The target is a yippee-like protein from a eukaryote, possibly one domain of it: LVCLPTFHSYLPRSHRTYSCVHCRAHLARHEELISKSFQGSHGRAYLFNSVVNVGCGPAEQRLLLTGLHSVADIFCESCKTTLGWKYEQAFESSQKYKEGKFIIEMSHMVKENGWD

The starting binder is a nanobody (VHH) of 125 residues: QVQLQESGGGLVQAGGSLRLSCTTSGFTSNPYAISWFRQAPGEEREFVGAIGSIFRDTDYADSVEGRFTISRDNAKNTFYLQMNSLKTEDTAVYYCARSPGDNLLSEAERYYDVWGQGTQVTVSS

Modelled complex:
Amino acid sequence: LVCLPTFHSYLPRSHRTYSCVHCRAHLARHEELISKSFQGSHGRAYLFNSVVNVGCGPAEQRLLLTGLHSVADIFCESCKTTLGWKYEQAFESSQKYKEGKFIIEMSHMVKENGWD
Amino acid sequence: QVQLQESGGGLVQAGGSLRLSCTTSGFTSNPYAISWFRQAPGEEREFVGAIGSIFRDTDYADSVEGRFTISRDNAKNTFYLQMNSLKTEDTAVYYCARSPGDNLLSEAERYYDVWGQGTQVTVSS
Repeated sequence: LVCLPTFHSYLPRSHRTYSCVHCRAHLARHEELISKSFQGSHGRAYLFNSVVNVGCGPAEQRLLLTGLHSVADIFCESCKTTLGWKYEQAFESSQKYKEGKFIIEMSHMVKENGWD
Repeated sequence: QVQLQESGGGLVQAGGSLRLSCTTSGFTSNPYAISWFRQAPGEEREFVGAIGSIFRDTDYADSVEGRFTISRDNAKNTFYLQMNSLKTEDTAVYYCARSPGDNLLSEAERYYDVWGQGTQVTVSS
């Protein structure tokens, strides 16, 4: 398995980023962060508008605290560590804002570049 | 005809306190979050803090953490921003805004679909 250095080490100035805790692959830019107030399987999780370098598993129905959803687990494409899930469908109208968005658990990512 | 209306702004000395109100009307049953943003002259609007309508989770900008508190009075459909230990850099027009999800406590303005008209807070030295 190859854990490539992210290209943001060559573009250090403006982008605050999140990377896989295991292999340091780039996962998301801070500007894509929607909310820090989500809950994952192992603690706090962040909701992102878009992510990179992730693979998706099959969509499954899950009953979450906020109702029934169809979600697909996501993993780091580079090292295959589990990251969180993608919301494919929310069956409650009040939860539809999540569709197409990604949860990454805090325990699976590290802040990188631009945070100082 | 969902509406938000801020009130409570005014002139206050540095070190003082002020409480802003955000009154909601026309809201129906769906969960939402309420956020406060502020804008000083010549600057972009910045996030101050937010609270969810159901679970009451909160989030605050680093610049106000520990000094500002957001709360809700369910009986009055009103949200409050308590501002303590005010500084001159807190001078701004303060807006409340609604996002269409209880957990949608975003720093980004684009996730808010209803905005109030703003209330001026001026902190004198």

Residues are numbered sequentially along each chain, not by an antibody scheme. All structures and outcomes here are model predictions, so experiments might show different effects on binding.

The site centers on a target loop running from Ile34 to Phe38 and a helical stretch that includes Ser94 and Tyr97. The binder's CDR3 supplies most of the starting interface. Its Asn103 and Ser106 hydrogen-bond to the target loop, Leu105 lies against target Ser37, Tyr111 covers target Ile34, and Leu104 touches both Ile34 and Tyr97. Outside CDR3, binder Asn30 and Pro31 rest on target Ser94, and binder Phe55 on target Leu65. Each design is compared with its parent, the best sequence up to that point.

## Design 1: L105N

L105N ranks worse than the starting sequence, which remains the parent. Binder Leu105 packs against target Ser37, whereas the asparagine variant cannot be placed on the target with confidence. The two side chains are similar in size, which suggests that leucine's shape and nonpolar surface matter even beside a polar target residue.

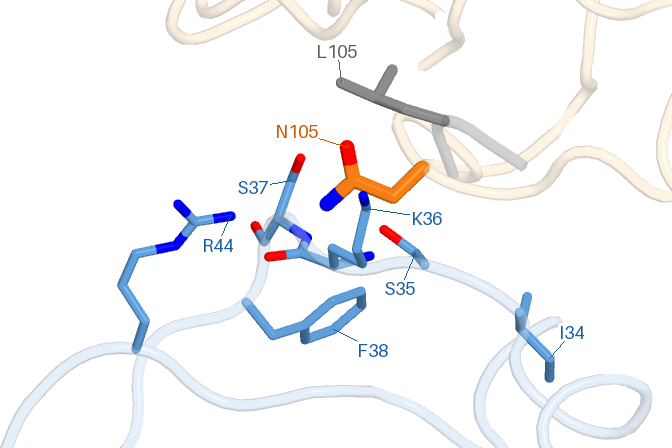
L105N is laid onto the parent's pose near target Ile34 to Phe38 and Arg44, with the old side chain gray, the new one orange and target residues blue. Dashes in these pictures mark polar contacts in a single prediction; the text follows the consensus of the predictions, so the two can differ.

## Design 2: F55R+A108K

F55R+A108K brings a predicted gain and becomes the parent. In CDR2, position 55 trades packing on target Leu65 for a hydrogen bond to the backbone of target Ser37. In CDR3, where alanine has no consistent contact, Lys108 reaches target Glu31, lying against it and bonding to its backbone. Long, flexible hydrogen-bond donors suit exposed backbone carbonyls, but this design cannot divide the credit between them.

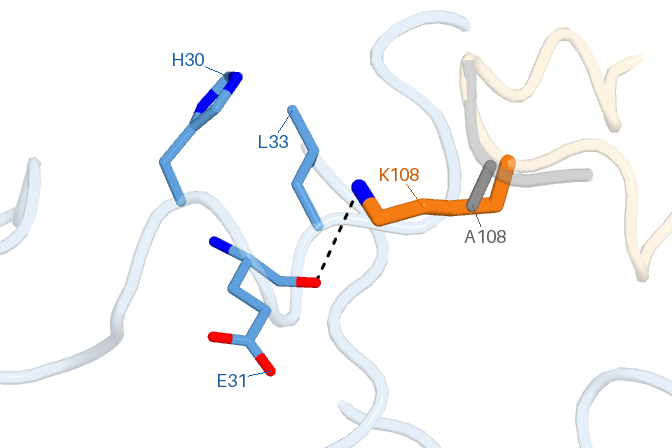
A108K is shown with target His30, Glu31 and Leu33.

## Design 3: R55Q

R55Q is inferior by the score, so arginine stays. The parent's bond from Arg55 to the target Ser37 backbone gives way to an uncertain binding mode. Glutamine can also donate hydrogen bonds, so arginine's extra reach or positive charge probably makes the difference.

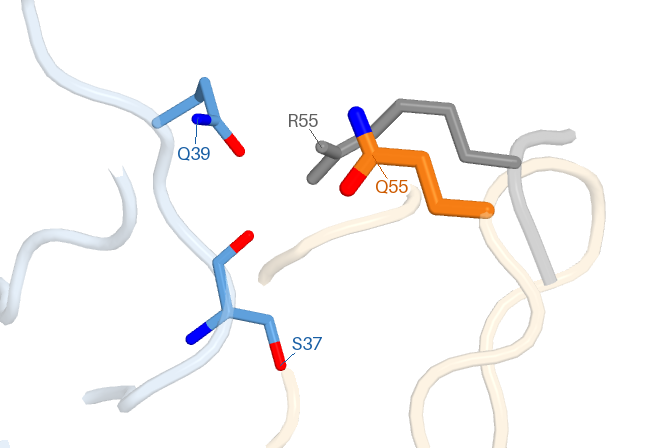
R55Q appears beside target Ser37 and Gln39.

## Design 4: S106L

With S106L, the design ranks far worse and is set aside. In CDR3, Ser106 sits against target Ile34 and hydrogen-bonds to its backbone. Leucine has no hydroxyl and needs more room, and either difference could explain why no reliable complex is predicted.

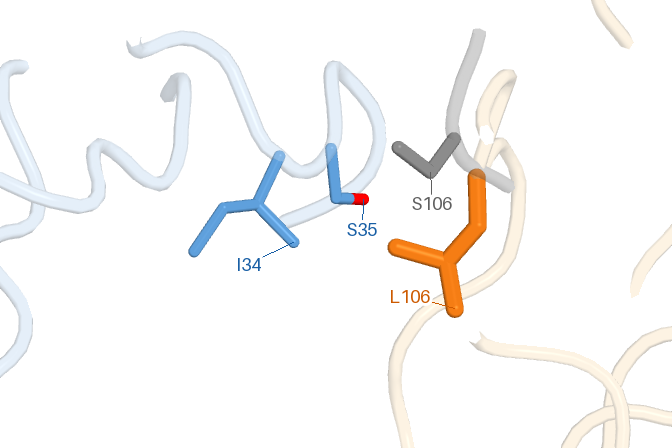
S106L is drawn with target Ile34 and Ser35.

## Design 5: L105T

L105T gives a large predicted loss and is dropped. In this parent, Leu105 bonds through its own backbone to target Ser35 while packing against Ser37. Threonine has the same backbone atoms, yet the binder's placement becomes doubtful. As with asparagine, a polar side chain seems a poor stand-in, and threonine's branching next to the backbone may also disturb the loop.

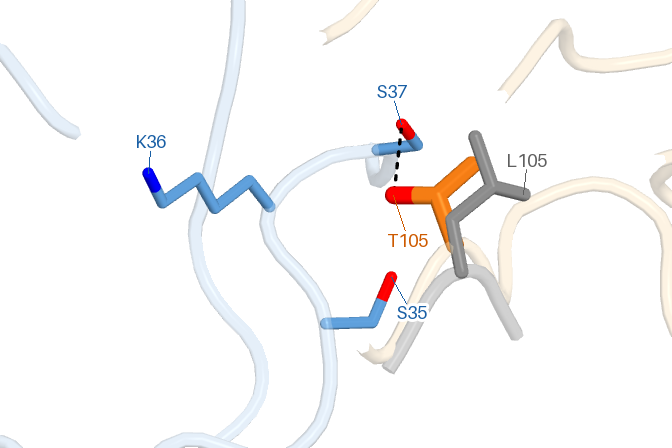
L105T is shown near target Ser35, Lys36 and Ser37.

## Design 6: S106Y

S106Y is far inferior by the score, and the parent is unchanged. Tyrosine has a hydroxyl, but carries it at the end of a large ring, probably too far out to repeat serine's bond to the target Ile34 backbone. No dependable pose emerges. Together with S106L, this points to a position with little spare room.

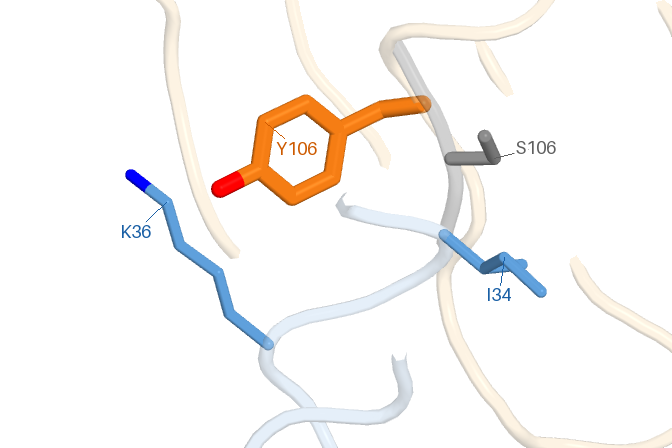
S106Y is overlaid on the parent's pose beside target Ile34 and Lys36.

## Design 7: N103D

N103D ranks far better and is carried forward. In CDR3, Asp103 keeps asparagine's backbone bond to target Ser35, its packing on Phe38 and its hydrogen bond to Tyr97. It gives up packing on target Ser37 and adds a salt bridge to target Lys98. A negative charge in nearly the same shape plausibly suits the neighboring lysine. Binder Asp57 also gains a hydrogen bond to target Ser37 and a salt bridge to target Arg44, so part of the benefit may arise in CDR2.

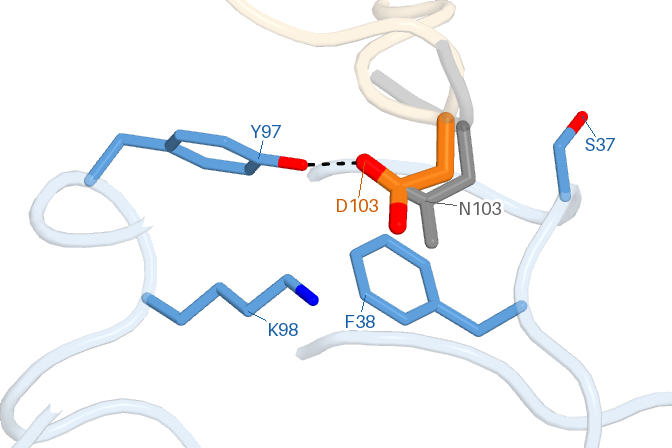
N103D appears with target Ser37, Phe38, Tyr97 and Lys98.

## Design 8: D103G

D103G produces a large predicted loss, so the parent keeps aspartate. Glycine removes the side chain that meets target Phe38, Tyr97 and Lys98, and the complex is no longer well defined. Its added flexibility may also loosen the backbone that bonds to target Ser35.

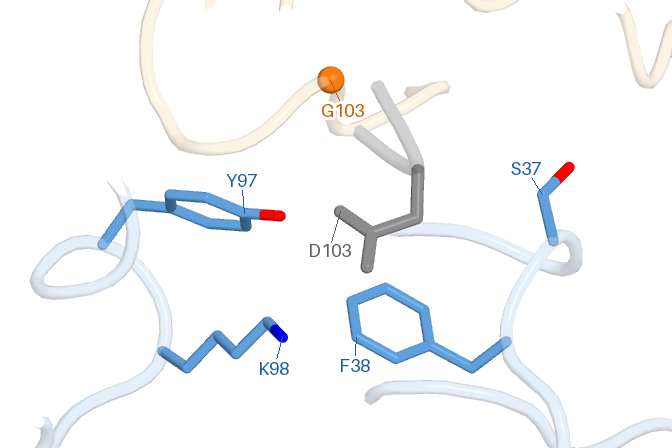
D103G is laid onto the parent's pose near target Ser37, Phe38, Tyr97 and Lys98.

## Design 9: R55W+E107P

The pair R55W+E107P ranks far worse and is not kept. In the parent, Arg55 bonds to the target Ser37 backbone, while Glu107 in CDR3 only grazes target His30, Ile34 and Lys36. The variant has no trustworthy pose. Tryptophan may be unable to reproduce arginine's bond, and proline may distort the backbone next to binder Ser106, but their effects cannot be separated.

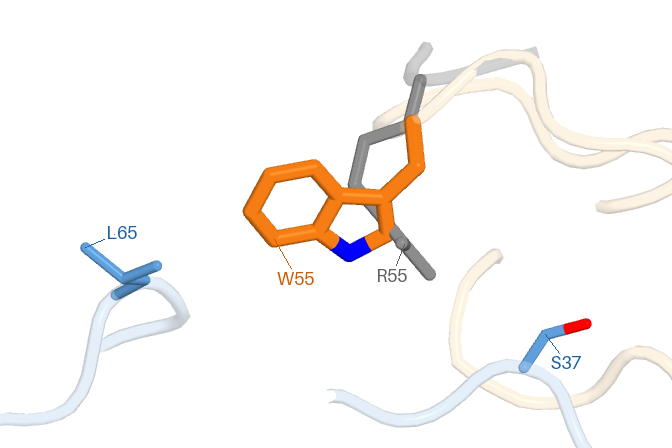
R55W is overlaid on the parent's pose with target Ser37 and Leu65.

## Design 10: D57S

D57S is a predicted loss, and aspartate is retained. From CDR2, Asp57 hydrogen-bonds to target Ser37 and pairs with target Arg44, whereas serine makes no lasting contact. It is probably too short to bridge the gap, and it has no charge to offer the arginine.

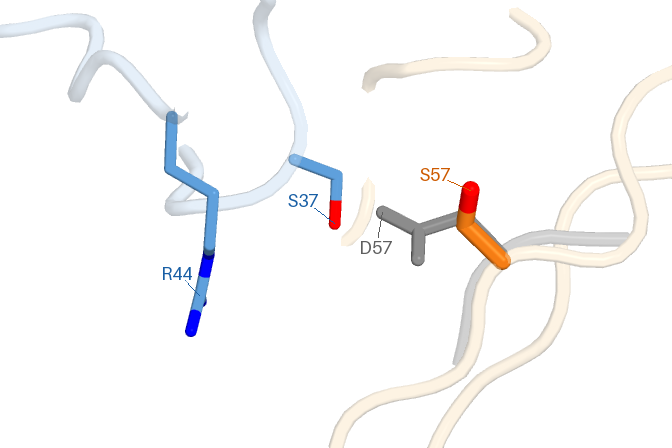
D57S is drawn beside target Ser37 and Arg44.

## Design 11: P100Y

By the score, P100Y is far inferior, so proline stays. Pro100 in CDR3 only brushes target Ser94 and Tyr97, while the new tyrosine packs against Tyr97. The contacts therefore do not explain the loss. One possibility is that proline's restricted backbone helps hold CDR3 in shape.

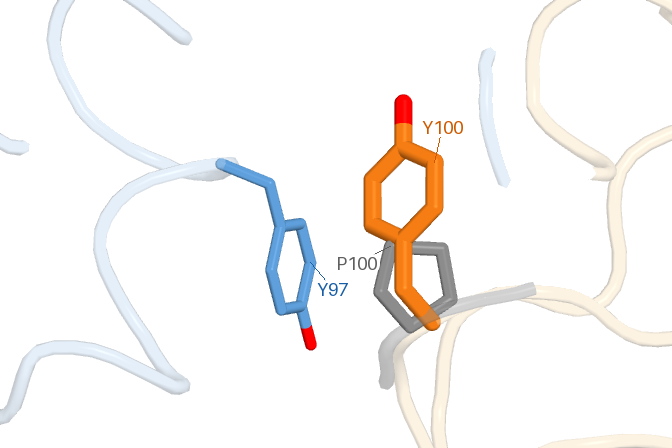
P100Y is shown with target Tyr97.

## Design 12: L104I+L105F

L104I+L105F ranks far worse than the parent and is discarded. The two CDR3 leucines lie against target Tyr97 and Ser37 respectively, and replacing them leaves the binding mode unresolved. Both new residues are hydrophobic, so shape appears to matter as well, although either substitution could be responsible.

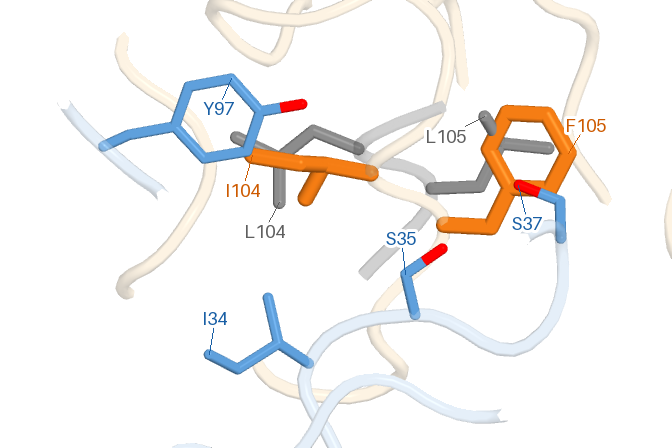
L104I+L105F appears with target Ile34, Ser35, Ser37 and Tyr97.

## Design 13: Y111I

For Y111I the predicted loss is large, and the parent stands. Tyr111 in CDR3 covers target Ile34, but the isoleucine variant cannot be positioned reliably. A broad aromatic ring may cover that residue, or brace the binder's own loop, in a way a smaller branched side chain cannot.

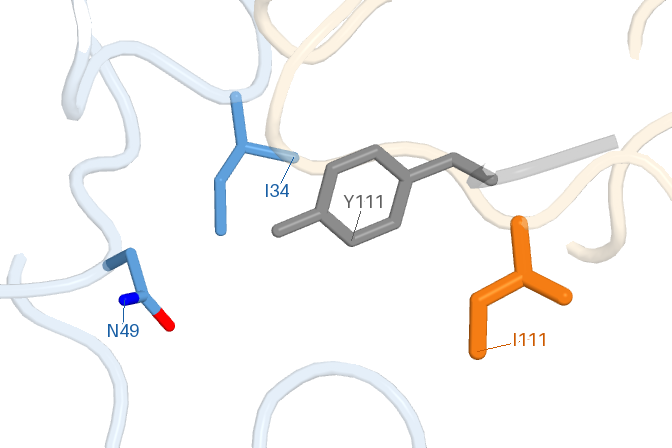
Y111I is laid onto the parent's pose near target Ile34 and Asn49.

## Design 14: G101D

G101D is superior by the score and becomes the parent. Gly101 in CDR3 scarcely meets target Tyr97, whereas Asp101 packs against it, hydrogen-bonds to it and forms a salt bridge with target Lys98. The pose shifts as well. Binder Asp59 gains a salt bridge to target Lys36, binder Asp103 loses its bonds to Tyr97 and Lys98, and binder Lys108 stops packing on target Glu31. Asp101 seems to take over part of Asp103's role, with the gain reflecting the whole rearrangement.

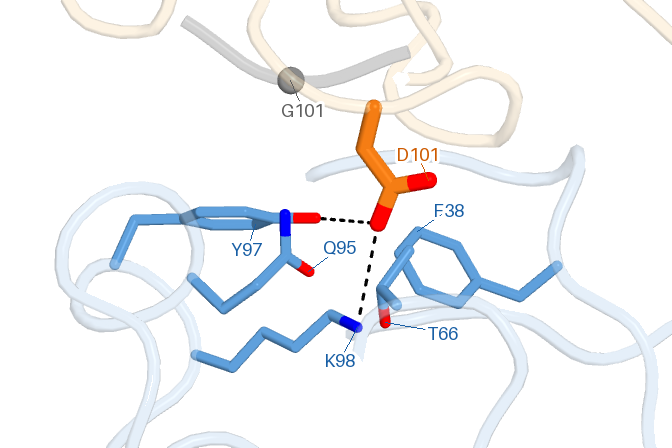
G101D is drawn with target Phe38, Thr66, Gln95, Tyr97 and Lys98.

## Design 15: D103S

D103S ranks better and is kept. Ser103 preserves the backbone bond to target Ser35 and the packing on Phe38, and exchanges packing on target Ser37 for a hydrogen bond to its backbone. With binder Asp101 now paired to target Lys98, a charge at 103 is probably dispensable. Unlike glycine, tried in an earlier parent, serine still offers a small polar side chain.

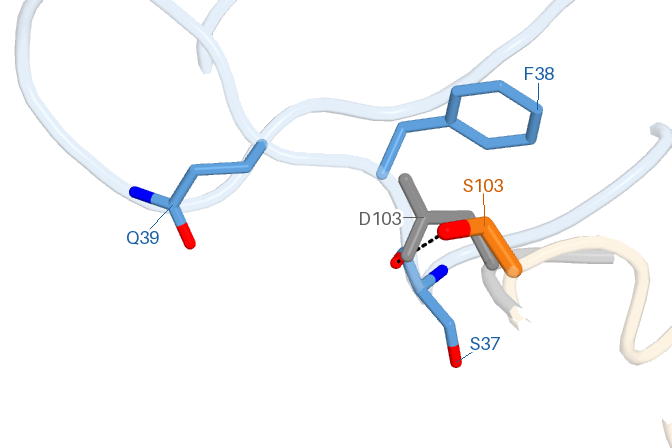
D103S is shown beside target Ser37, Phe38 and Gln39.

## The final design and what the target favors

Design 15 is the best overall, carrying F55R+G101D+N103S+A108K and ranking far better than the start: QVQLQESGGGLVQAGGSLRLSCTTSGFTSNPYAISWFRQAPGEEREFVGAIGSIRRDTDYADSVEGRFTISRDNAKNTFYLQMNSLKTEDTAVYYCARSPDDSLLSEKERYYDVWGQGTQVTVSS

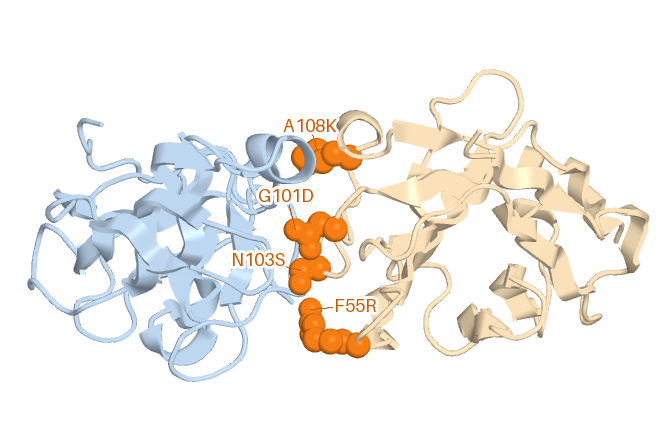
The whole final complex is shown with the target pale blue, the binder pale orange and side chains that differ from the start as orange spheres.

The predictions favor a binder whose CDR3 follows the target's Ile34 to Phe38 loop closely. Binder positions 103 and 105 bond through their backbones to target Ser35, with a small polar side chain preferred at 103 and leucine at 105. A small Ser106 bonds to the target Ile34 backbone, while Leu104 and the aromatic Tyr111 between them cover target Tyr97 and Ile34.

Around this core, the favored designs meet the target's positive charges with aspartates: binder Asp57 with Arg44, Asp59 with Lys36, and Asp101 with Lys98. Aspartate at 103 can also serve Lys98, but serine ranks better there once Asp101 is present. The binder's long donors, Arg55 and Lys108, reach the target backbone at Ser37 and Glu31. Of these residues, Asp59, Leu104 and Lys108 are never tested alone, so their roles are less certain.

The predictions disfavor bulk at 106, polar residues at 105, glycine at 103, and the shorter replacements tried for Arg55, Asp57 and Tyr111. They also favor keeping Pro100, where tyrosine adds a contact yet ranks far worse.